Interviewer: What is the target?

Designer: A bacterial cytochrome c. All structures and outcomes here come from computational prediction and have not been tested experimentally.

Interviewer: The target sequence is: MKKISKKILLPIFSIFISSQGWAQNSAHNYNMSLLNNGHEINSSDKRRPVKMTAEMSKHQLKNMRDHLEAIASIVSALAIKDFEKMQKESVRLASSPKMKMMCNNMGKATPGFTEMGLVLHSTADKLVHAAKKKDYDLFVKKLGATLRTCTSCHSTFKQEIVSQEEFHKSMSKIH

The starting minibinder is: QNNLLRIKVLKAEKIDGLYTVSLKVTFDGEEYFVERFFATKEEMEEYKAKGYMTWDPEKGEFVQLTKEDVELE

Where does it sit?

Designer: Its strands lie across a mostly helical site. The target offers a hydrophobic patch at M116, L118 and V119, with acidic E115 beside it and basic K108, K126, K142 and R148 around the edges. Each variant is compared with the baseline, the best design up to that point.

Interviewer: What does L5->W + F27->E do to the binder?

Designer: It is predicted to weaken binding greatly. Originally, loop residue L5 touches target M116, while F27 on strand 2 covers target M116, V119, R148, T149 and S152. The variant has no reliable pose. Putting charge on that largely nonpolar surface is probably costly, though the bulky tryptophan may contribute.

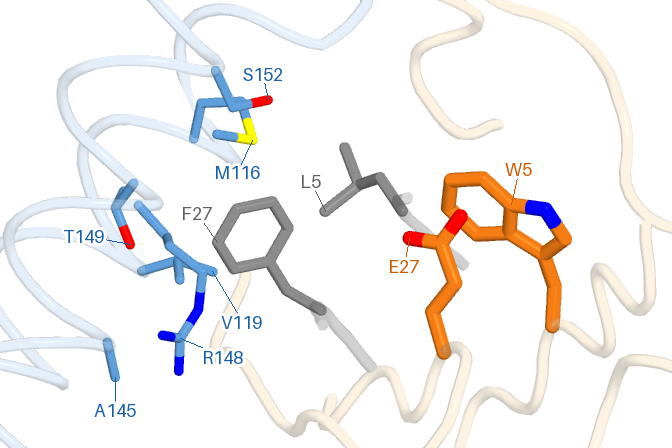
F27->E + L5->W laid onto the earlier pose near target M116, V119 and R148, with old side chains gray, new ones orange and target residues blue. Each close-up shows one of several predicted models, with close polar atoms joined by dashes; the text goes by what most predictions agree on, which may be fewer bonds.

Interviewer: And Y32->V + E43->R?

Designer: Predicted affinity hardly changes, so the baseline stays. On strand 3, Y32 spans target V119, S122, T123 and K126, whereas valine reaches only V119. On the helix, arginine trades E43's salt bridge with target K108 for one with E115 and lies along K108 to P111. The pose shifts, and gains may offset losses.

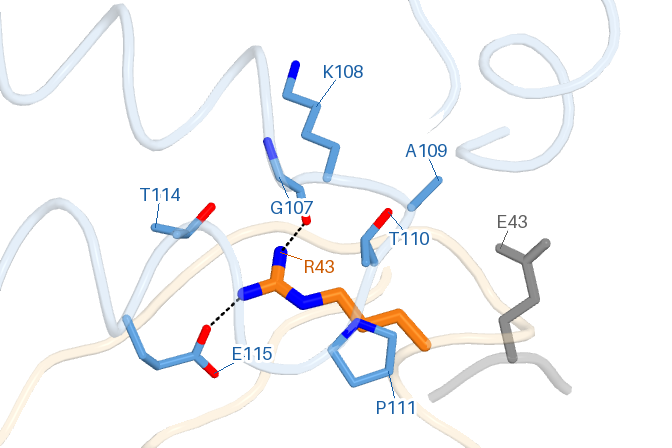
E43->R near target K108, P111 and E115, with the old binder laid onto the new pose.

Interviewer: What about K50->L + K59->I?

Designer: That is expected to hurt. Helix residue K50 grazes target I174 and H175, and loop residue K59 grazes target R48. Neither replacement holds a contact, and binder E43 leaves I174. Such marginal contacts explain little, though hydrophobic side chains may suit these edge positions poorly.

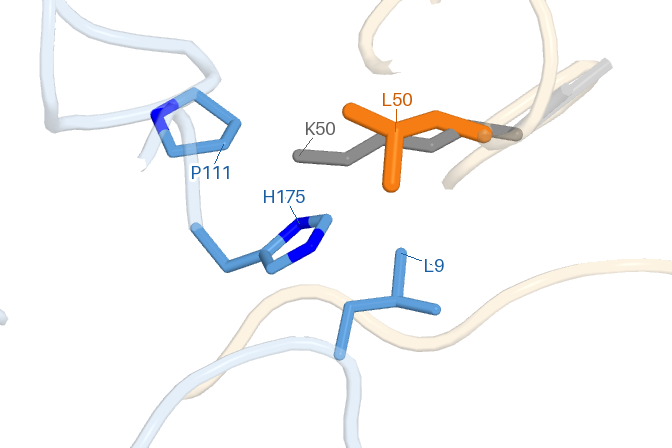
K50->L near target P111 and H175, with the old binder laid onto the new pose.

Interviewer: How does D28->N + E35->Y fare?

Designer: Predicted affinity decreases sharply, and no dependable pose emerges. Loop residue D28 forms a salt bridge with target R148, which neutral asparagine cannot reproduce. E35 on strand 3 only brushes target K100, N104 and L118. Either lost charge, or the added ring, could be responsible.

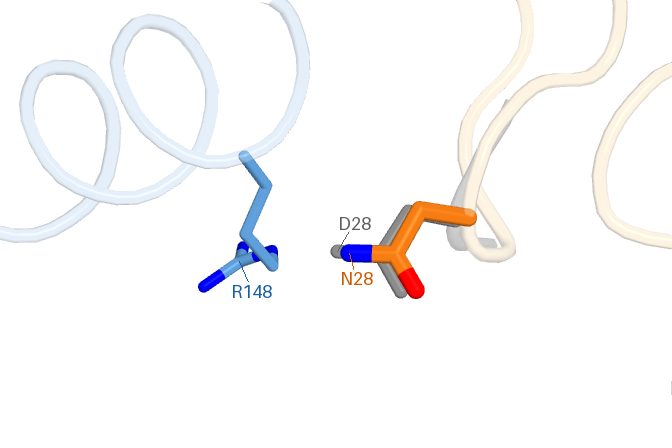
D28->N beside target R148, with the variant laid onto the earlier pose.

Interviewer: What happens with V34->H + G60->D?

Designer: Binding is predicted to weaken severely, with the pose left uncertain. V34 on strand 3 rests against target L118, a nonpolar neighbour that may not suit histidine. G60 on strand 5 hydrogen-bonds to target R48 through its backbone, and aspartate might disturb that geometry.

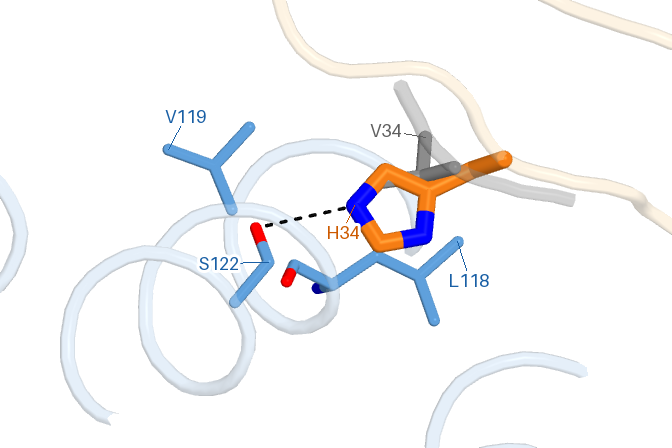
V34->H near target L118, V119 and S122.

Interviewer: And Y32->H + Y52->N?

Designer: This is predicted to strengthen binding, and it becomes the baseline. The smaller histidine gives up target K126, keeps V119, S122 and T123, and adds a hydrogen bond to S122. Binder E30 now pairs with K126, R36 hydrogen-bonds to target N104, and M53 meets target P111. Loop position 52 has no stable contact before or after, but could act indirectly.

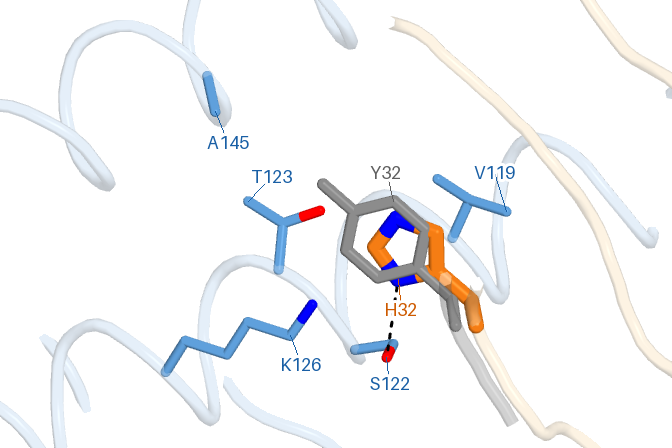
Y32->H among target V119, S122, T123 and K126.

Interviewer: What comes of E35->Q + E43->L?

Designer: A large decrease in predicted affinity. Glutamine loses E35's faint touch on target L118. Leucine exchanges E43's contacts with target K108 and I174 for A109 to P111. The pose shifts, and binder R36 loses its bond to target N104. Both variants replacing E35 fare badly, hinting at a role its sparse contacts don't reveal.

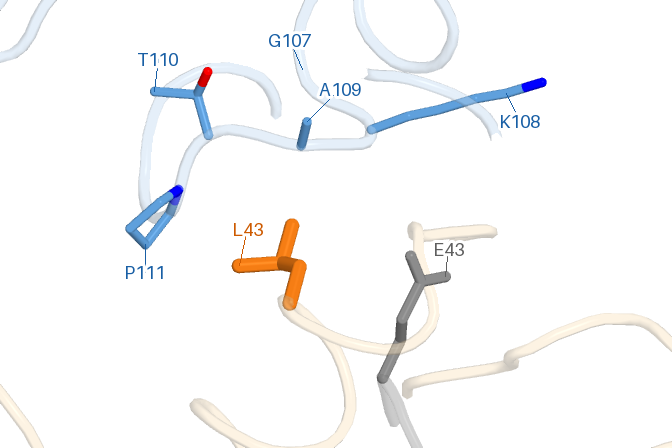
E43->L near target K108 to P111, with the old binder laid onto the new pose.

Interviewer: How about R36->L + Y47->F?

Designer: The pair is expected to hurt. On strand 3, leucine keeps target T114 but loses R36's salt bridge to E115 and hydrogen bond to N104. On the helix, phenylalanine lacks the hydroxyl with which Y47 bonds to E115. That target carboxylate probably needs polar partners.

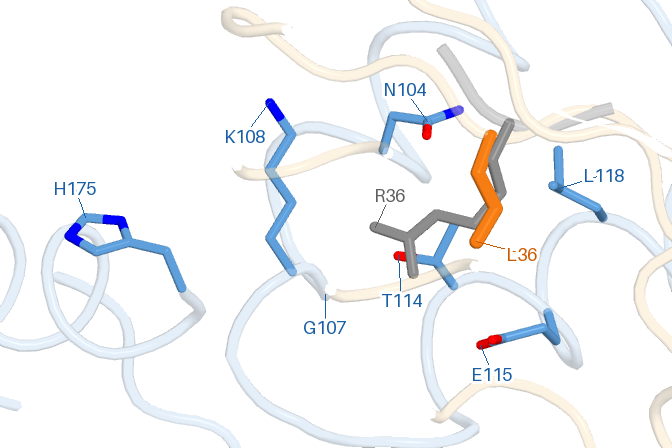
R36->L near target N104, T114 and E115.

Interviewer: What does L4->N + L5->M do?

Designer: Predicted affinity increases, so both mutations join the baseline. Within this loop, L5 touches only target M116, while flexible methionine extends across E115, M116 and V119. Asparagine drops L4's slight contact with target S152, and binder Q1 gains a hydrogen bond to target T151. Better coverage of the hydrophobic patch is a plausible cause, though neither mutation is isolated.

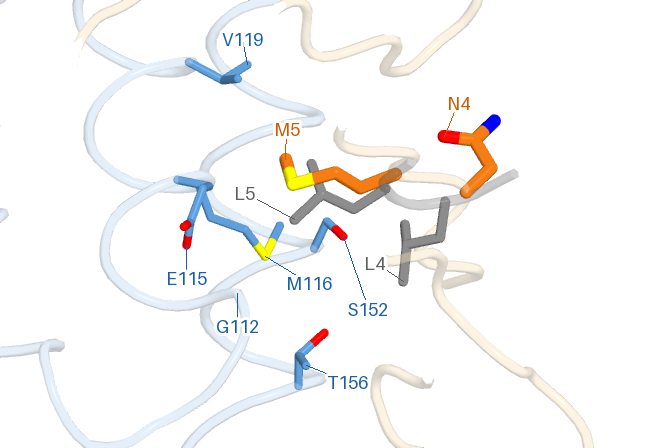
L5->M + L4->N near target E115, M116, V119 and S152.

Interviewer: And M5->F + M53->W?

Designer: The pair is expected to make little difference and is not kept. Phenylalanine retains only target M116, while tryptophan on strand 4 touches target P111 as methionine does. New hydrogen bonds from binder N2 to target S152 and T156 may compensate for the narrower coverage.

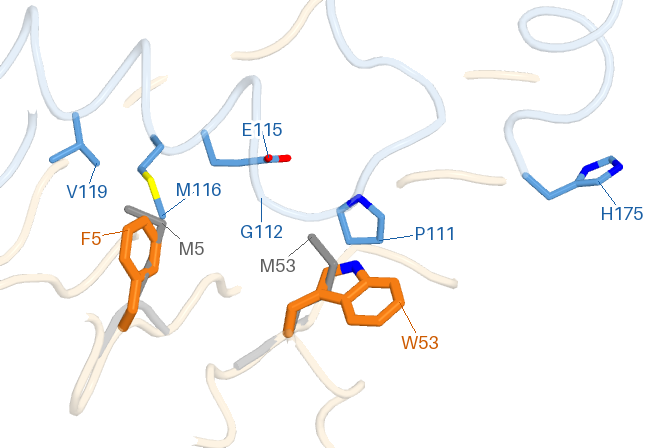
M5->F + M53->W near target P111, M116 and V119.

Interviewer: What about E30->W + F37->R, both on strand 3?

Designer: They are predicted to weaken binding. Tryptophan lies against target K141 and K142 but cannot replace E30's salt bridges to K126 and K142. Arginine loses F37's contact with target K100 and backbone bond to N104. Both changes plausibly suit these lysine-rich surroundings less well.

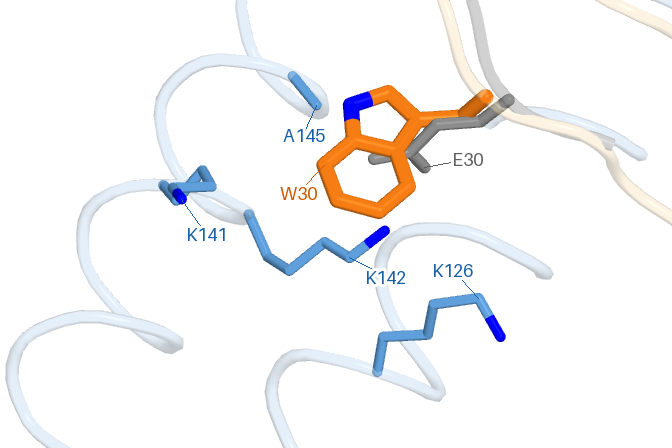
E30->W near target K126, K141 and K142.

Interviewer: How does N3->F + R36->K compare?

Designer: Predicted affinity holds about level, leaving the baseline in place. In the loop, phenylalanine swaps N3's hydrogen bond to target T156 for packing across M116, S152 and T156. Lysine loses the bond to target N104 but preserves the E115 salt bridge. Given the leucine variant, positive charge may be what matters at 36.

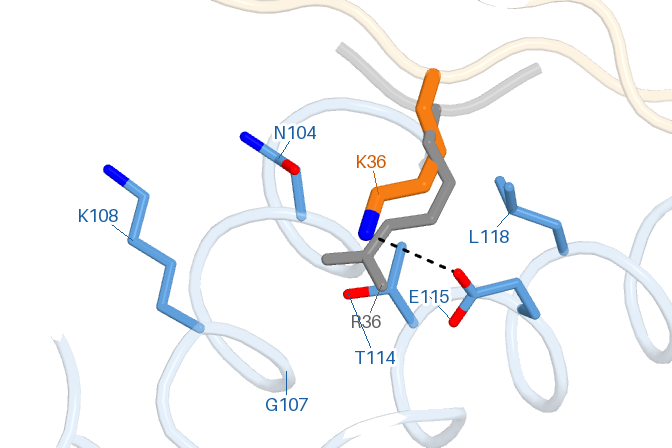
R36->K near target N104, T114 and E115.

Interviewer: And F37->I + E46->A?

Designer: No real change in binding is predicted, and neither is carried forward. Isoleucine loses target K100 and only skims N104, while alanine on the helix gives up most of E46's contact with target I174. Those contacts appear dispensable, which points toward E30->W, or arginine's charge, in the F37->R variant.

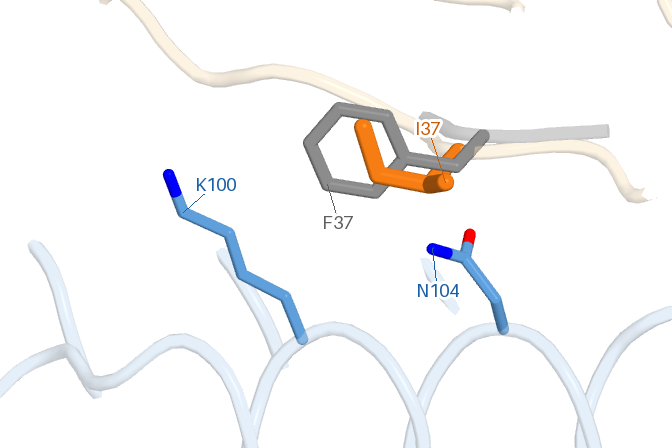
F37->I near target K100 and N104.

Interviewer: What happens with E30->K + E61->Y?

Designer: That is expected to hurt badly. Lysine loses E30's salt bridges and brings positive charge toward target K126 and K142. On strand 5, tyrosine still touches target R48 but lacks E61's salt bridge to it. Binder H32 also loses its bond to target S122. Poorer charge matching is the likely explanation.

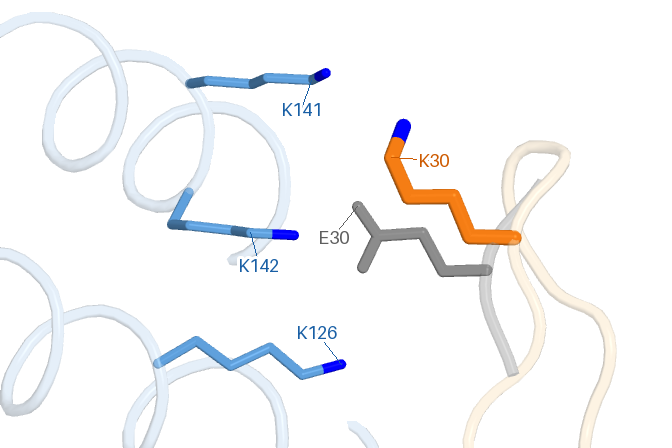
E30->K near target K126, K141 and K142.

Interviewer: And E43->A + K50->R on the helix?

Designer: Predicted affinity is essentially unchanged, as is the baseline. Alanine loses the salt bridge to target K108, and arginine grazes target I174 just as lysine does. That bridge seems optional, so its loss alone is unlikely to explain the E35->Q + E43->L result.

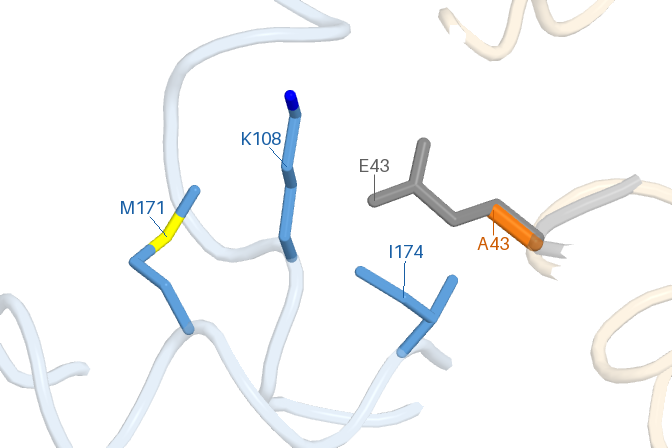
E43->A near target K108, M171 and I174.

Interviewer: What does E30->G + M53->Y give?

Designer: A decrease in predicted affinity. Glycine has no side chain to pair with target K126 and K142. Tyrosine keeps M53's contact with target P111 and adds H175. Since tryptophan appears tolerated at 53, the missing glutamate is the likelier cause.

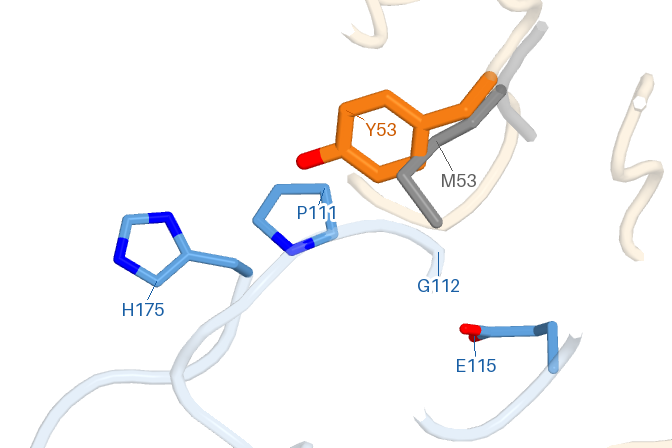
M53->Y near target P111, G112, E115 and H175.

Interviewer: How about H32->Y + E46->K?

Designer: It is expected neither to help nor to hurt, so it is not adopted. Tyrosine regains target K126 but loses the S122 hydrogen bond. Lysine leaves target I174, while binder Y47 gains packing against target E115 and H175. This cautions against crediting histidine alone for the Y32->H + Y52->N gain.

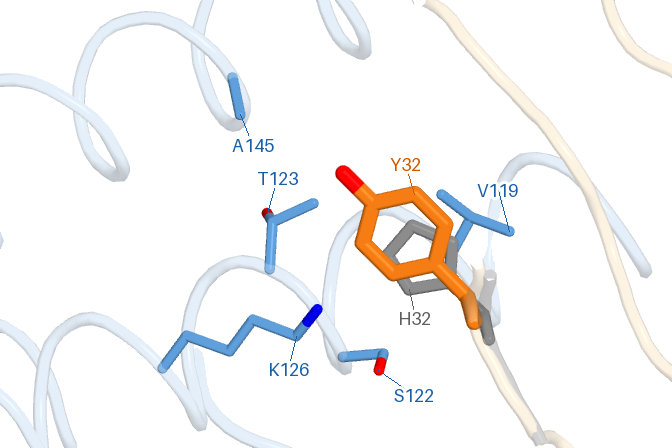
H32->Y among target V119, S122, T123 and K126.

Interviewer: And H32->Y + M53->V?

Designer: This combination is predicted to weaken binding. Tyrosine makes the same exchange of target S122 for K126, and the short valine no longer reaches target P111. Comparison with the previous variant suggests valine is the problem, although position 46 also differs between them.

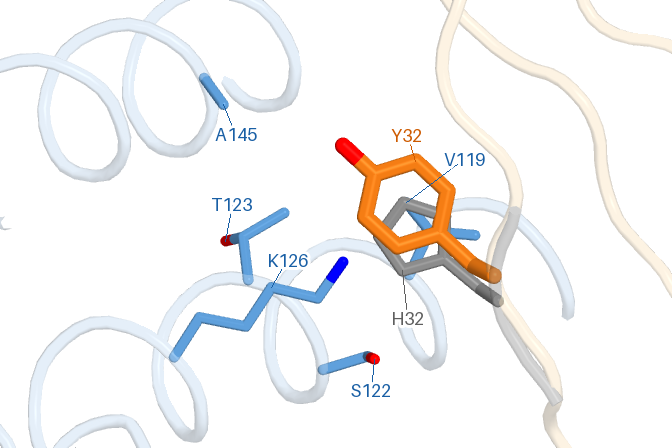
H32->Y near target V119, S122 and K126.

Interviewer: Which design is best overall?

Designer: The one carrying L4->N + L5->M + Y32->H + Y52->N. It is predicted to bind far more strongly than the start, and its interface is modelled with confidence. Its sequence is: QNNNMRIKVLKAEKIDGLYTVSLKVTFDGEEHFVERFFATKEEMEEYKAKGNMTWDPEKGEFVQLTKEDVELE

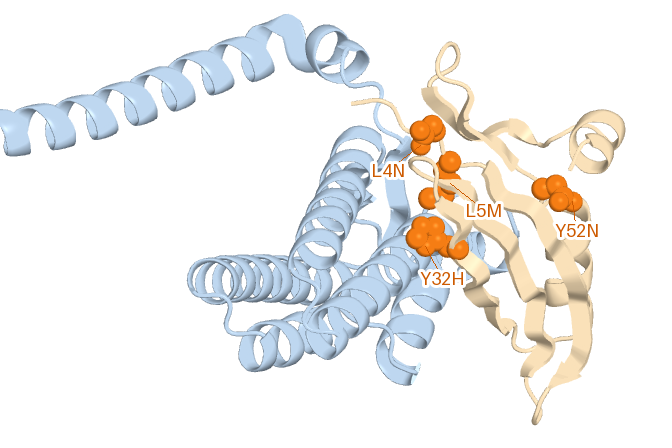
The final complex, with the target pale blue, the binder pale orange and side chains that differ from the start as orange spheres.

Interviewer: What does this target want from a binder?

Designer: The predictions favor a hydrophobic centre ringed by matching charges, though paired mutations make each assignment an inference. Binder M5, F27 and V34 cover the patch formed by target M116, L118 and V119. A side chain long enough to reach target P111 suits position 53, and histidine or tyrosine fits at 32.

Around that centre, the predictions favor acidic binder residues: E30 against target K126 and K142 and, less certainly, D28 against R148 and E61 against R48. Target E115 is best met by arginine or lysine at 36 and the hydroxyl of Y47. Binder positions 37, 43 and 46 allow some substitutions.

They argue against putting charged or polar groups in place of F27 or V34, removing or reversing the charge at 30, stripping E115 of its polar partners, and replacing E35, even though it hardly meets the target.